# Substitutions in a nanobody against Oceanimonas glutamine cyclotransferase

Target, glutamine cyclotransferase from Oceanimonas: MNRCSWWLWGMLWLSAPVAAVERLTVQVLEVLPHDINAFTQGLTWHDGQLFESTGLYGQSSLRRLSTRNGEADRQTRLSDSLFGEGVARVGEQLVQLTWREGLALVWRLPELELETAFSYEGEGWGLCFDGDSLWMSDGSATLQRRHPADFALQQRLTVRLQGRPQSRINDLACAGEYIYANVWKKAHILRIHKASGEVDGVIDAAPLLPLSGRVAHREAVLNGIAHNPDTGEFYLTGKWWPRLFRVRFVQASAAFANAEAGAVSAR

Starting nanobody, numbered sequentially rather than by an antibody scheme: EVQLVESGGGLVQTGDSLRLSCAASGSISKIIMMAWFRQAPGKQRELVARVFSTGEIKYADFAKVRFTISRDTAKQTVYLQMSSLRPEDTAVYYCAVLINVDEYWGQGTQVTVSS

A model of the two together, with the target as the first chain:
């Protein structure tokens, strides 16, 4: 009696779990005016207001914006030799990076009066505060964790999407266990797990481009992310965009449903 | 109006010392930072040293050992003590001051170090 026991002891390939990357898109909740002349480099939310850092030598500024109508009700210019970059709120202060000047400017709230500055090495791009640490980008794949009191470097964290370093990390928003990042000259936003540097979500914000009213210029890119922790909502804008968007990030499968709903609304 | 007056430059020999000074005058509110920059012929302007209102000091790598920045807050004056000077230190040295949100520059003072 033939009983071939087919012992299929193939080599046990323990497939490592592939890190799941959630695909998201933007759901626009509100459209606000934004200064078309603003070269947006940083955006942060605090207590019903937005604070914006703008770049370009000779045009750099720090601005307080109303979330009601998007208008600046307070603005101060930087010296012509400073290029404004990311901005974050730490207590009663705003910390604003500069591009190549090695200075992080410290502003007193609510008046936006320059109080002091910190030094750092290299370029400054994005900045956010997670309630404990400042997180800084420099256009590489590296995020720097910095102490809020003296700006001392505490940690470097490599941002990776499916094992590959993700460079050109620009403006940042801290939200819970995540850092949300613009990617320079890309219309997507990375959701970065703060503890690991792994990207576990990619938000497609390309649908905002035709809605932006942006100038016809290759530098008129998506940049500026602020998070409202009270609602979980985000504010997005771009360089030379006359519009600012209050949004929710939603799964891309919901984007299929939203596209069908949009077709019905167009009727 | 704010004015910066630089002094202390000149022609010296290798191994000599110089002390540069820069006095700020006029309607001076809050000084955030005072700094020395230099520009050699055909080169970009570069930081030498800076001192912040907090007392923090930052030196360029080439300056850390041989140069000392200091300030006299009462006189609104920043100093650069340069020692063991070398021909490569030949440059125009500029004072820069950040007062509130405005940056001010001096006219520059020439330092020439001969072999």
């Amino acid at each position: 009696m033939n009983r071939c026991s087919w012992w299929l002891w193939g080599m046990l390939w323990l497939s490592a779990p592939v890190a799941a990357v959630e695909r998201l898109t933007v759901q626009v909740l509100e459209v606000l005016p934004h200064d078309i002349n603003a070269f947006t480099q940083g955006l942060t939310w605090h207590d019903g207001q937005l604070f914006e850092s703008t770049g370009l030598y000779g045009q750099s500024s720090l601005r307080r914006l109303s979330t009601r109508n998007g208008e600046a009700d307070r603005q101060t210019r930087l010296s012509d030799s400073l290029f404004g970059e990311g901005v974050a709120r730490v207590g009663e202060q705003l910390v604003q990076l500069t591009w190549r000047e090695g200075l992080a400017l410290v502003w007193r709230l609510p008046e936006l009066e320059l109080e002091t500055a910190f030094s750092y090495e290299g370029e400054g791009w994005g900045l956010c505060f997670d309630g404990d640490s400042l997180w800084m980008s420099d256009g590489s794949a590296t995020l720097q964790r910095r102490h809020p009191a003296d700006f001392a470097l505490q940690q470097r964290l490599t941002v990776r999407l499916q094992g590959r370093p993700q460079s050109r990390i620009n403006d940042l928003a801290c939200a819970g266990e995540y850092i949300y990042a613009n990617v320079w000259k890309k219309a997507h936003i990375l959701r970065i797990h703060k503890a690991s540097g792994e990207v576990d979500g990619v938000i497609d914000a390309a649908p905002l481009l035709p809605l932006s009213g942006r100038v016809a210029h290759r530098e008129a890119v998506l940049n500026g992310i602020a998070h409202n922790p009270d609602t979980g909502e985000f504010y997005l804008t771009g360089k030379w965009w006359p519009r600012l968007f209050r949004v929710r990030f939603v799964q891309a499968s919901a984007a299929f449903a939203n596209a069908e709903a949009g077709a019905v609304s167009a009727r | 109006e704010v004015q910066l007056v630089e002094s202390g430059g000149g022609l010296v020999q290798t191994g000599d010392s110089l002390r540069l000074s820069c006095a700020a005058s006029g309607s001076i509110s809050k000084i955030i930072m005072m700094a020395w920059f230099r520009q050699a012929p055909g080169k970009q302007r570069e930081l030498v040293a800076r001192v912040f209102s907090t007392g923090e000091i930052k030196y360029a790598d080439f300056a850390k050992v041989r140069f000392t920045i200091s300030r006299d807050t009462a006189k609104q004056t920043v100093y650069l003590q340069m020692s063991s000077l070398r021909p490569e230190d030949t440059a125009v040295y500029y004072c820069a001051v950040l007062i509130n949100v405005d940056e001010y520059w001096g006219q520059g003072t020439q330092v020439t170090v001969s072999s």

All structures and binding outcomes here are computed predictions, not experimental measurements.

## Lys58Val + Leu98Trp

In the starting nanobody, the initial reference, Lys58 formed a salt bridge with target Glu121, and Leu98 grazed target Leu114. Replacing both weakened the modelled interaction. No reliable pose emerged, but valine cannot form a salt bridge, and tryptophan may have been too bulky.

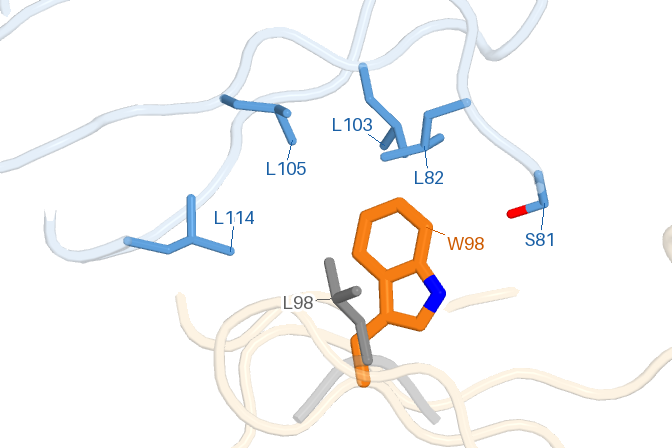
Leu98Trp is shown near target Leu103, Leu105 and Leu114, with the old side chain gray, the new one orange and target residues blue. These views use one predicted model apiece and draw its polar contacts as dashes; the description keeps to bonds found in a majority of the models.

## Lys30Leu + Arg50Tyr

Lys30 lay against target Glu115 and hydrogen-bonded to its backbone. Arg50 bonded to the backbone of target Glu101 and Gly102 and rested on Leu103. The predicted loss was large, and the binder's placement became uncertain. Removing two long, positively charged hydrogen-bond donors probably suited this acidic surface poorly.

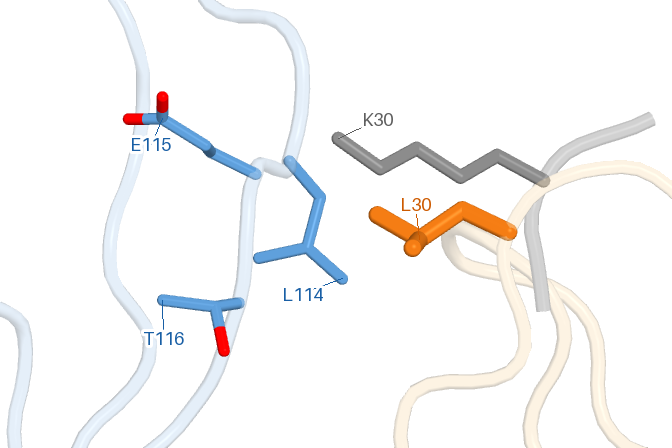
Lys30Leu is shown with target Leu114, Glu115 and Thr116.

## Leu98Arg + Glu103Tyr

Leu98 lay at the edge of target Leu114, while the binder's Glu103 hydrogen-bonded to target Ser79 and Ser81. The modelled interaction became much weaker, with no dependable pose. Arginine may have been unwelcome among the target's leucines, although the tyrosine could also have contributed.

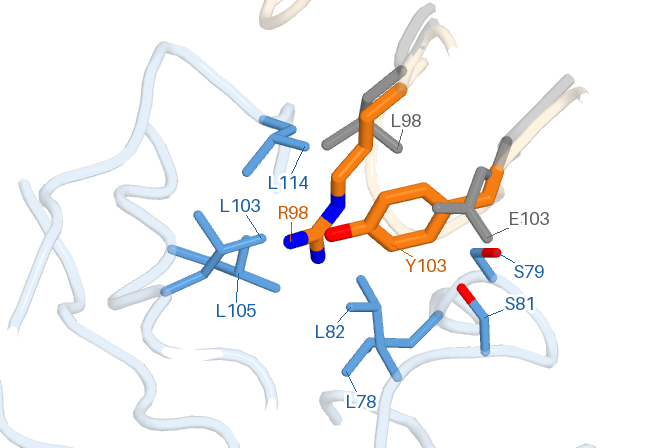
Leu98Arg + Glu103Tyr is overlaid on the reference pose near target Ser79, Ser81 and Leu114.

## Phe52Tyr + Leu98Met

Phe52 packed against target Leu103, Ala117 and Ser119, whereas Leu98 made only marginal contact. Both substitutions were chemically conservative, yet they brought a large predicted loss. Without a trustworthy pose, the cause remained unclear.

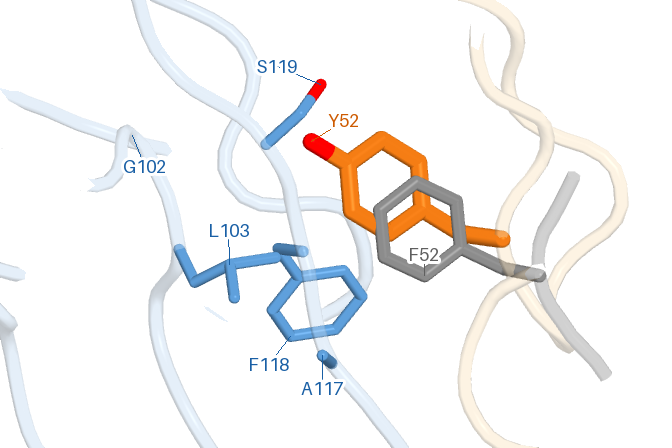
Phe52Tyr is shown beside target Leu103, Ala117 and Ser119.

## Lys58Tyr + Asn100Ile

Lys58 paired with target Glu121, and Asn100 only brushed target Leu114. Predicted binding fell sharply, and the complex could not be placed with confidence. Losing the charge pair may have contributed, but its effect could not be separated from that of the isoleucine.

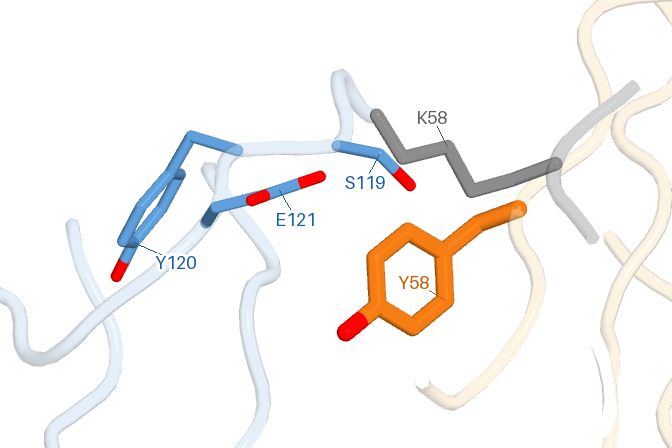
Lys58Tyr is shown with target Ser119, Tyr120 and Glu121.

## Ile32Tyr + Lys58Val

Ile32 sat against the target strand running through Leu114, Glu115 and Thr116, and Lys58 supplied the bridge to target Glu121. This design gave a much weaker modelled interaction and no reliable pose. A tyrosine ring may have crowded the strand, while valine again removed the charge.

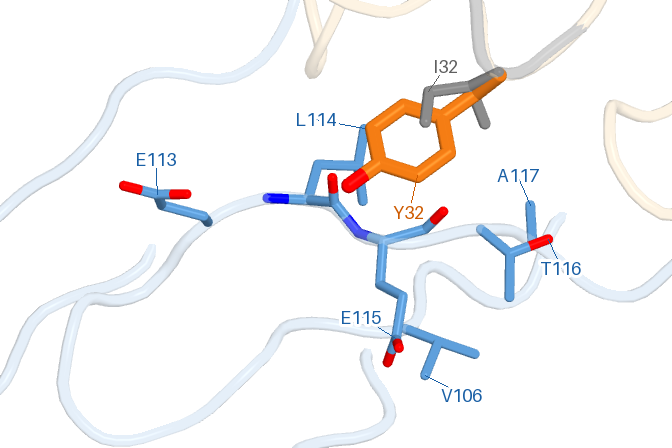
Ile32Tyr is overlaid on the reference pose beside target Leu114, Glu115 and Thr116.

## Glu56Arg + Asp102Glu

Glu56 in CDR2 skimmed target Ala117, Phe118 and Ser119, and Asp102 in CDR3 had no persistent contact. The pair produced a predicted gain and became the reference.

Arg56 reached target Asp150, while Glu102 just brushed target Ser79. The binder's Arg50 added a hydrogen bond to target Ser119, and its Glu103 a backbone bond to target Ser79, although its Asp61 now sat near the like-charged target Glu121. Reversing a negative charge near an aspartate plausibly helped, but neither substitution was tested alone.

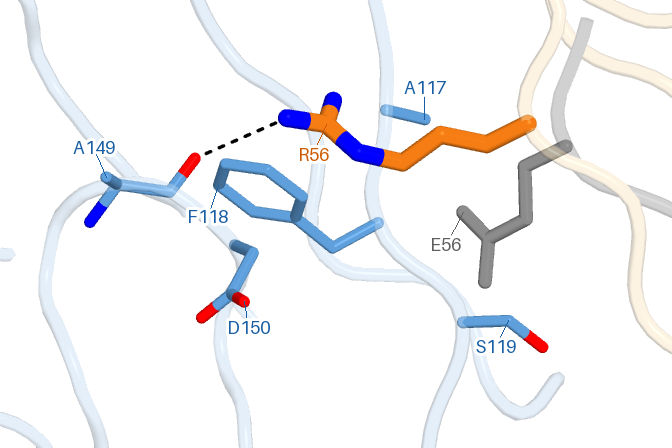
Glu56Arg is shown near target Phe118, Ser119 and Asp150.

## Phe52Thr + Lys58Tyr

In the new reference, Phe52 covered target Leu103 and Ala117 through Ser119, while Lys58 touched target Ser119 and paired with Glu121. A large predicted loss followed, leaving the pose unresolved. Threonine was probably too small to replace the ring's packing, and the salt bridge was also forfeited.

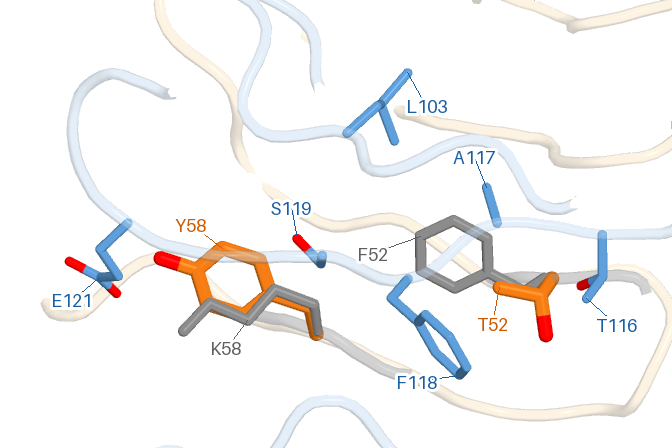
Phe52Thr + Lys58Tyr is overlaid on the reference pose near target Leu103, Ser119 and Glu121.

## Val101Pro + Glu102Asp

Val101 packed against target Trp107 and Leu114 and made a backbone-to-backbone hydrogen bond with Ser79, which the binder's Glu102 only grazed. The modelled interaction got weaker.

Pro101 lay against target Arg77, with Asp102 barely reaching it, and the binder's Asn100 picked up bonds to the backbone of target Arg77 and Ser79. In CDR2, Arg50 lost its bonds to target Gly102 and Ser119, and Phe52 left target Phe118. A rearranged CDR3 may have shifted the whole binder at CDR2's expense.

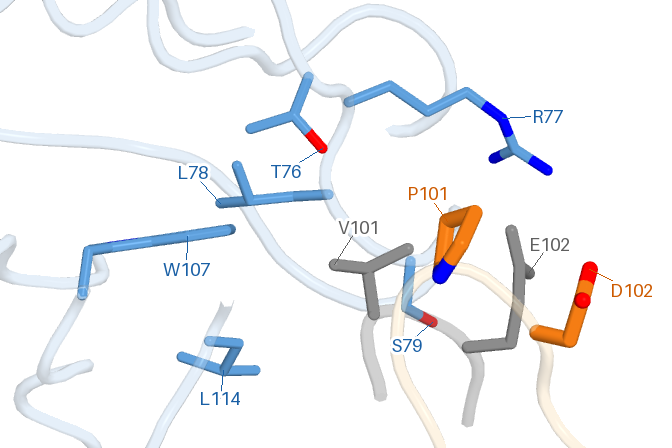
Val101Pro + Glu102Asp is shown near target Arg77, Ser79 and Trp107.

## Arg50Asn + Leu98Arg

Arg50 hydrogen-bonded to target Glu101, Gly102 and Ser119, and Leu98 lightly touched target Leu105 and Leu114. The design suffered a large predicted loss and had no credible pose. Asparagine was probably too short to span arginine's partners, and position 98 again placed a charge beside nonpolar residues.

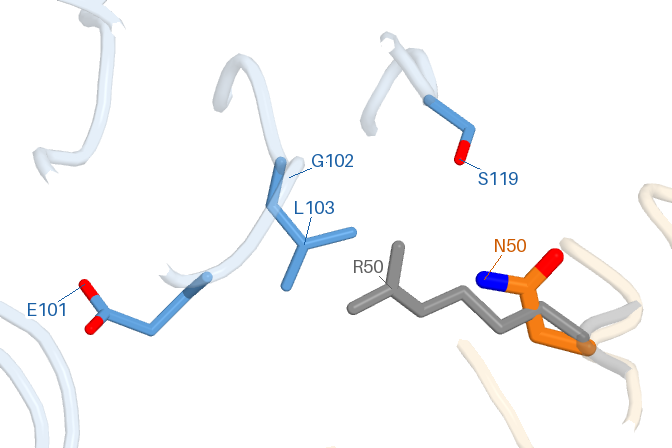
Arg50Asn is overlaid on the reference pose near target Glu101, Gly102 and Ser119.

## Ile32Tyr + Glu103Ile

Ile32 rested on target Leu114 through Thr116. Glu103 bonded through its backbone to target Ser79 and also hydrogen-bonded to Ser81. The modelled interaction weakened greatly, and no pose was dependable. Both designs containing Tyr32 had now fared badly, suggesting limited room there, though each carried another substitution.

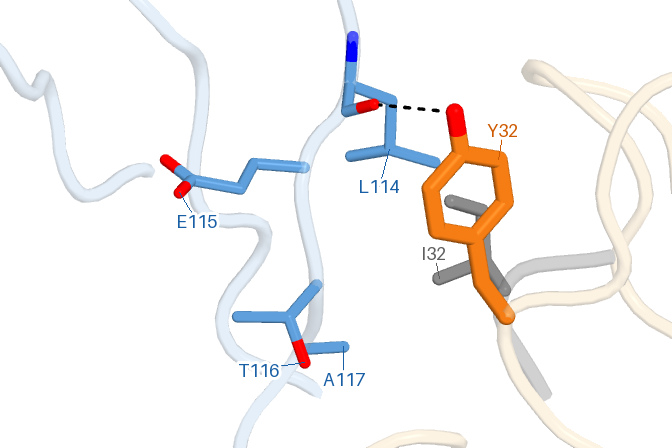
Ile32Tyr is shown against target Leu114 through Ala117.

## Val101Pro + Glu103Met

Val101 touched target Trp107, Leu114 and Ser79, while Glu103 bonded to target Ser79 and Ser81. Here the modelled interaction grew much stronger, and both substitutions entered the reference.

Pro101 packed on target Trp107. Met103 kept the backbone bond to target Ser79 and lay against Ser81, which gained a hydrogen bond from the binder's Trp105. Asn100 bonded to the backbone of target Leu114, Arg56 left target Asp150, and Asp61 moved away from target Glu121. Because proline had also appeared in a weaker design, methionine's flexible, uncharged side chain may have mattered more, or the two may have worked together.

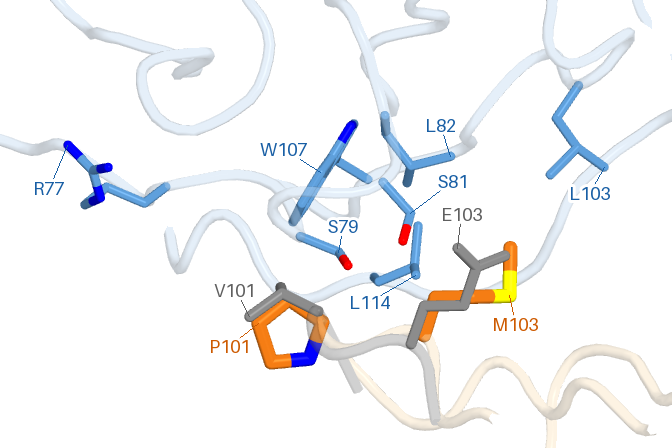
Val101Pro + Glu103Met is shown with target Ser79, Ser81 and Trp107.

## Lys58Tyr + Pro101Leu

Lys58 contacted target Ser119 and Glu121, and Pro101 contacted target Trp107. Predicted binding was essentially unchanged, so the reference stayed.

Tyr58 kept the Ser119 contact without the salt bridge. Leu101 packed against target Thr76, Trp107 and Leu114 and restored the backbone bond to Ser79, which proline, lacking an amide hydrogen, cannot donate. The binder's Ser53 and Thr54 engaged target Thr116, while its Asn100 and Trp105 lost their hydrogen bonds. These changes may have cancelled out, and the salt bridge was evidently dispensable in this setting.

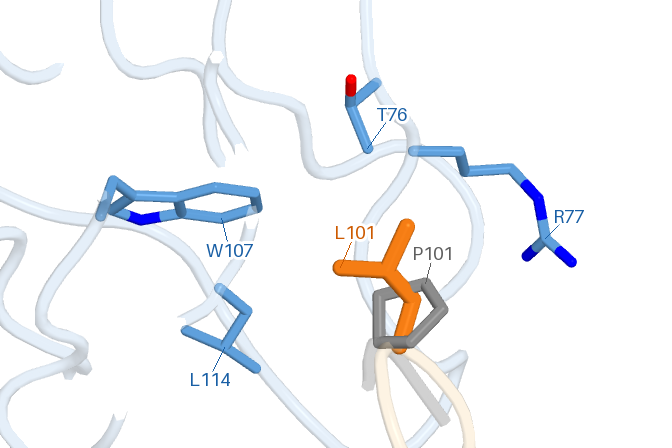
Pro101Leu is shown among target Thr76, Trp107 and Leu114.

## Ser53Asn + Pro101Asn

Ser53 scarcely touched target Thr116, and Pro101 rested on target Trp107. The two asparagines gave a predicted gain and were carried forward.

Asn53 hydrogen-bonded to target Thr116 and the backbone of Glu115. Asn101 bonded to target Thr76 and the backbone of Arg77, restored the Ser79 backbone bond, and still touched Trp107. Arg56 returned to target Asp150, although Lys30 and Asn100 lost their bonds to the target backbone. Side-chain amides both donate and accept hydrogen bonds, which probably suited these exposed strand edges; their individual contributions remained unknown.

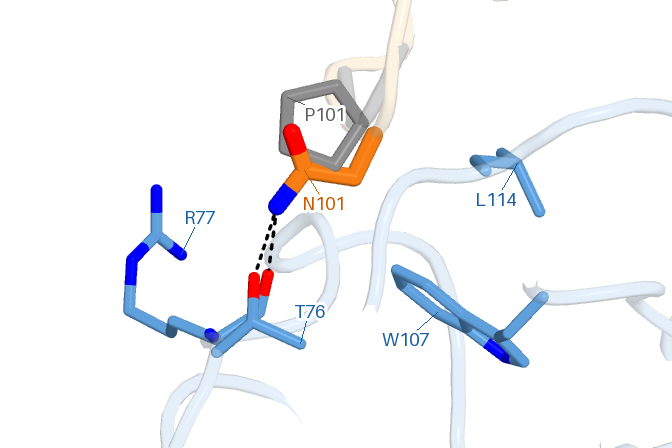
Pro101Asn is shown near target Thr76, Arg77 and Trp107.

## Phe52Tyr + Lys58Arg

Phe52 lay across target Leu103 and Ala117 through Ser119, and Lys58 paired with target Glu121. The result was a weaker modelled interaction. Arg58 preserved the salt bridge, while Tyr52 gained a hydrogen bond to target Ser119 but lost contact with Phe118. The hydroxyl may not have repaid the cost of shedding its water, though the contacts did not settle the cause.

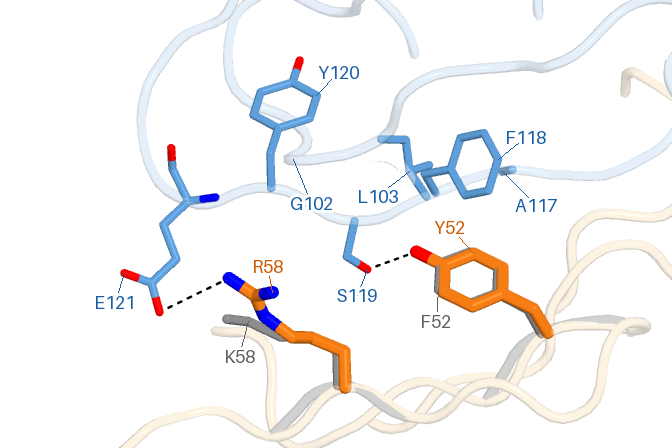
Phe52Tyr + Lys58Arg is shown with target Phe118, Ser119 and Glu121.

## Phe52Tyr + Met103Tyr

Phe52 occupied the same patch, while Met103 touched target Ser79 and Ser81. This pair incurred a large predicted loss.

Both tyrosines kept the old contacts, with Tyr52 adding a bond to target Ser119 and Tyr103 reaching target Leu82. Elsewhere, the binder's Met33 left target Leu103, Arg56 left target Asp150, and Glu102 lost a salt bridge it had acquired with target Arg77. Accommodating the larger side chains may have loosened the surrounding interface.

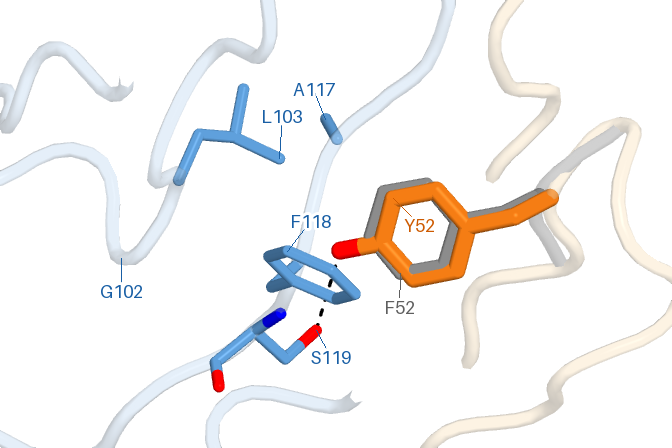
Phe52Tyr is shown against target Leu103 and Ala117 through Ser119.

## Phe52Gly + Leu98Ile

Phe52 made its broad contact around target Leu103, and Leu98 now packed against target Leu114. The modelled interaction became far weaker, with no reliable pose. Glycine removed the ring entirely, probably leaving a gap, although isoleucine's different branching may also have mattered.

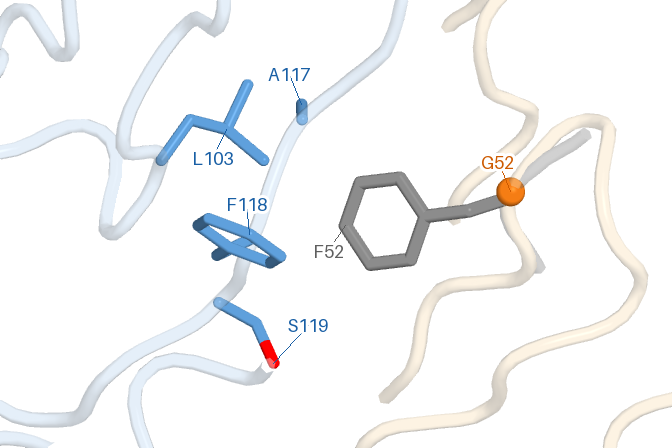
Phe52Gly is shown near target Leu103, Ala117 and Phe118.

## What the predictions favor

The best design combined Ser53Asn + Glu56Arg + Val101Asn + Asp102Glu + Glu103Met. It showed a large predicted gain over the start and a confidently modelled interface.

Final sequence: EVQLVESGGGLVQTGDSLRLSCAASGSISKIIMMAWFRQAPGKQRELVARVFNTGRIKYADFAKVRFTISRDTAKQTVYLQMSSLRPEDTAVYYCAVLINNEMYWGQGTQVTVSS

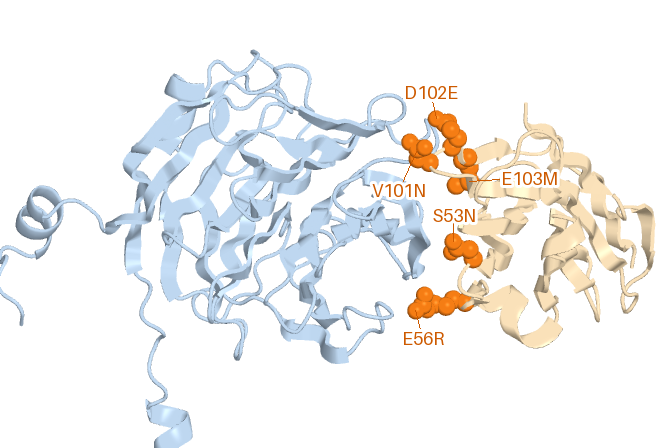
The final complex is shown with the target pale blue, the binder pale orange and the side chains that differ from the start as orange spheres.

The predictions favor nonpolar packing surrounded by well-placed polar groups. On the binder, Phe52 covered target Leu103 and Ala117 through Ser119, while Ile32 and Leu98 met target Leu114. Arg50 supplied a long hydrogen-bond donor for target Ser119 and the Glu101–Gly102 backbone. Every design replacing one of these four binder residues fared worse, though always alongside another substitution.

Around that core, the models favor small amides at binder positions 53 and 101, facing target Glu115–Thr116 and Thr76–Ser79 respectively, and flexible methionine at 103 against target Ser81. They also favor complementary charges: the binder's Arg56 near target Asp150, Glu102 with target Arg77, and, less strictly, Lys58 with target Glu121. The binder's Asp61 remained an untested like-charge neighbor of Glu121.

The predictions argue against shrinking or hydroxylating Phe52, placing tyrosine at binder positions 32 or 103, and introducing charge or bulk at 98. They also caution against judging a substitution by its own new contacts, since local additions sometimes came with losses elsewhere on the interface.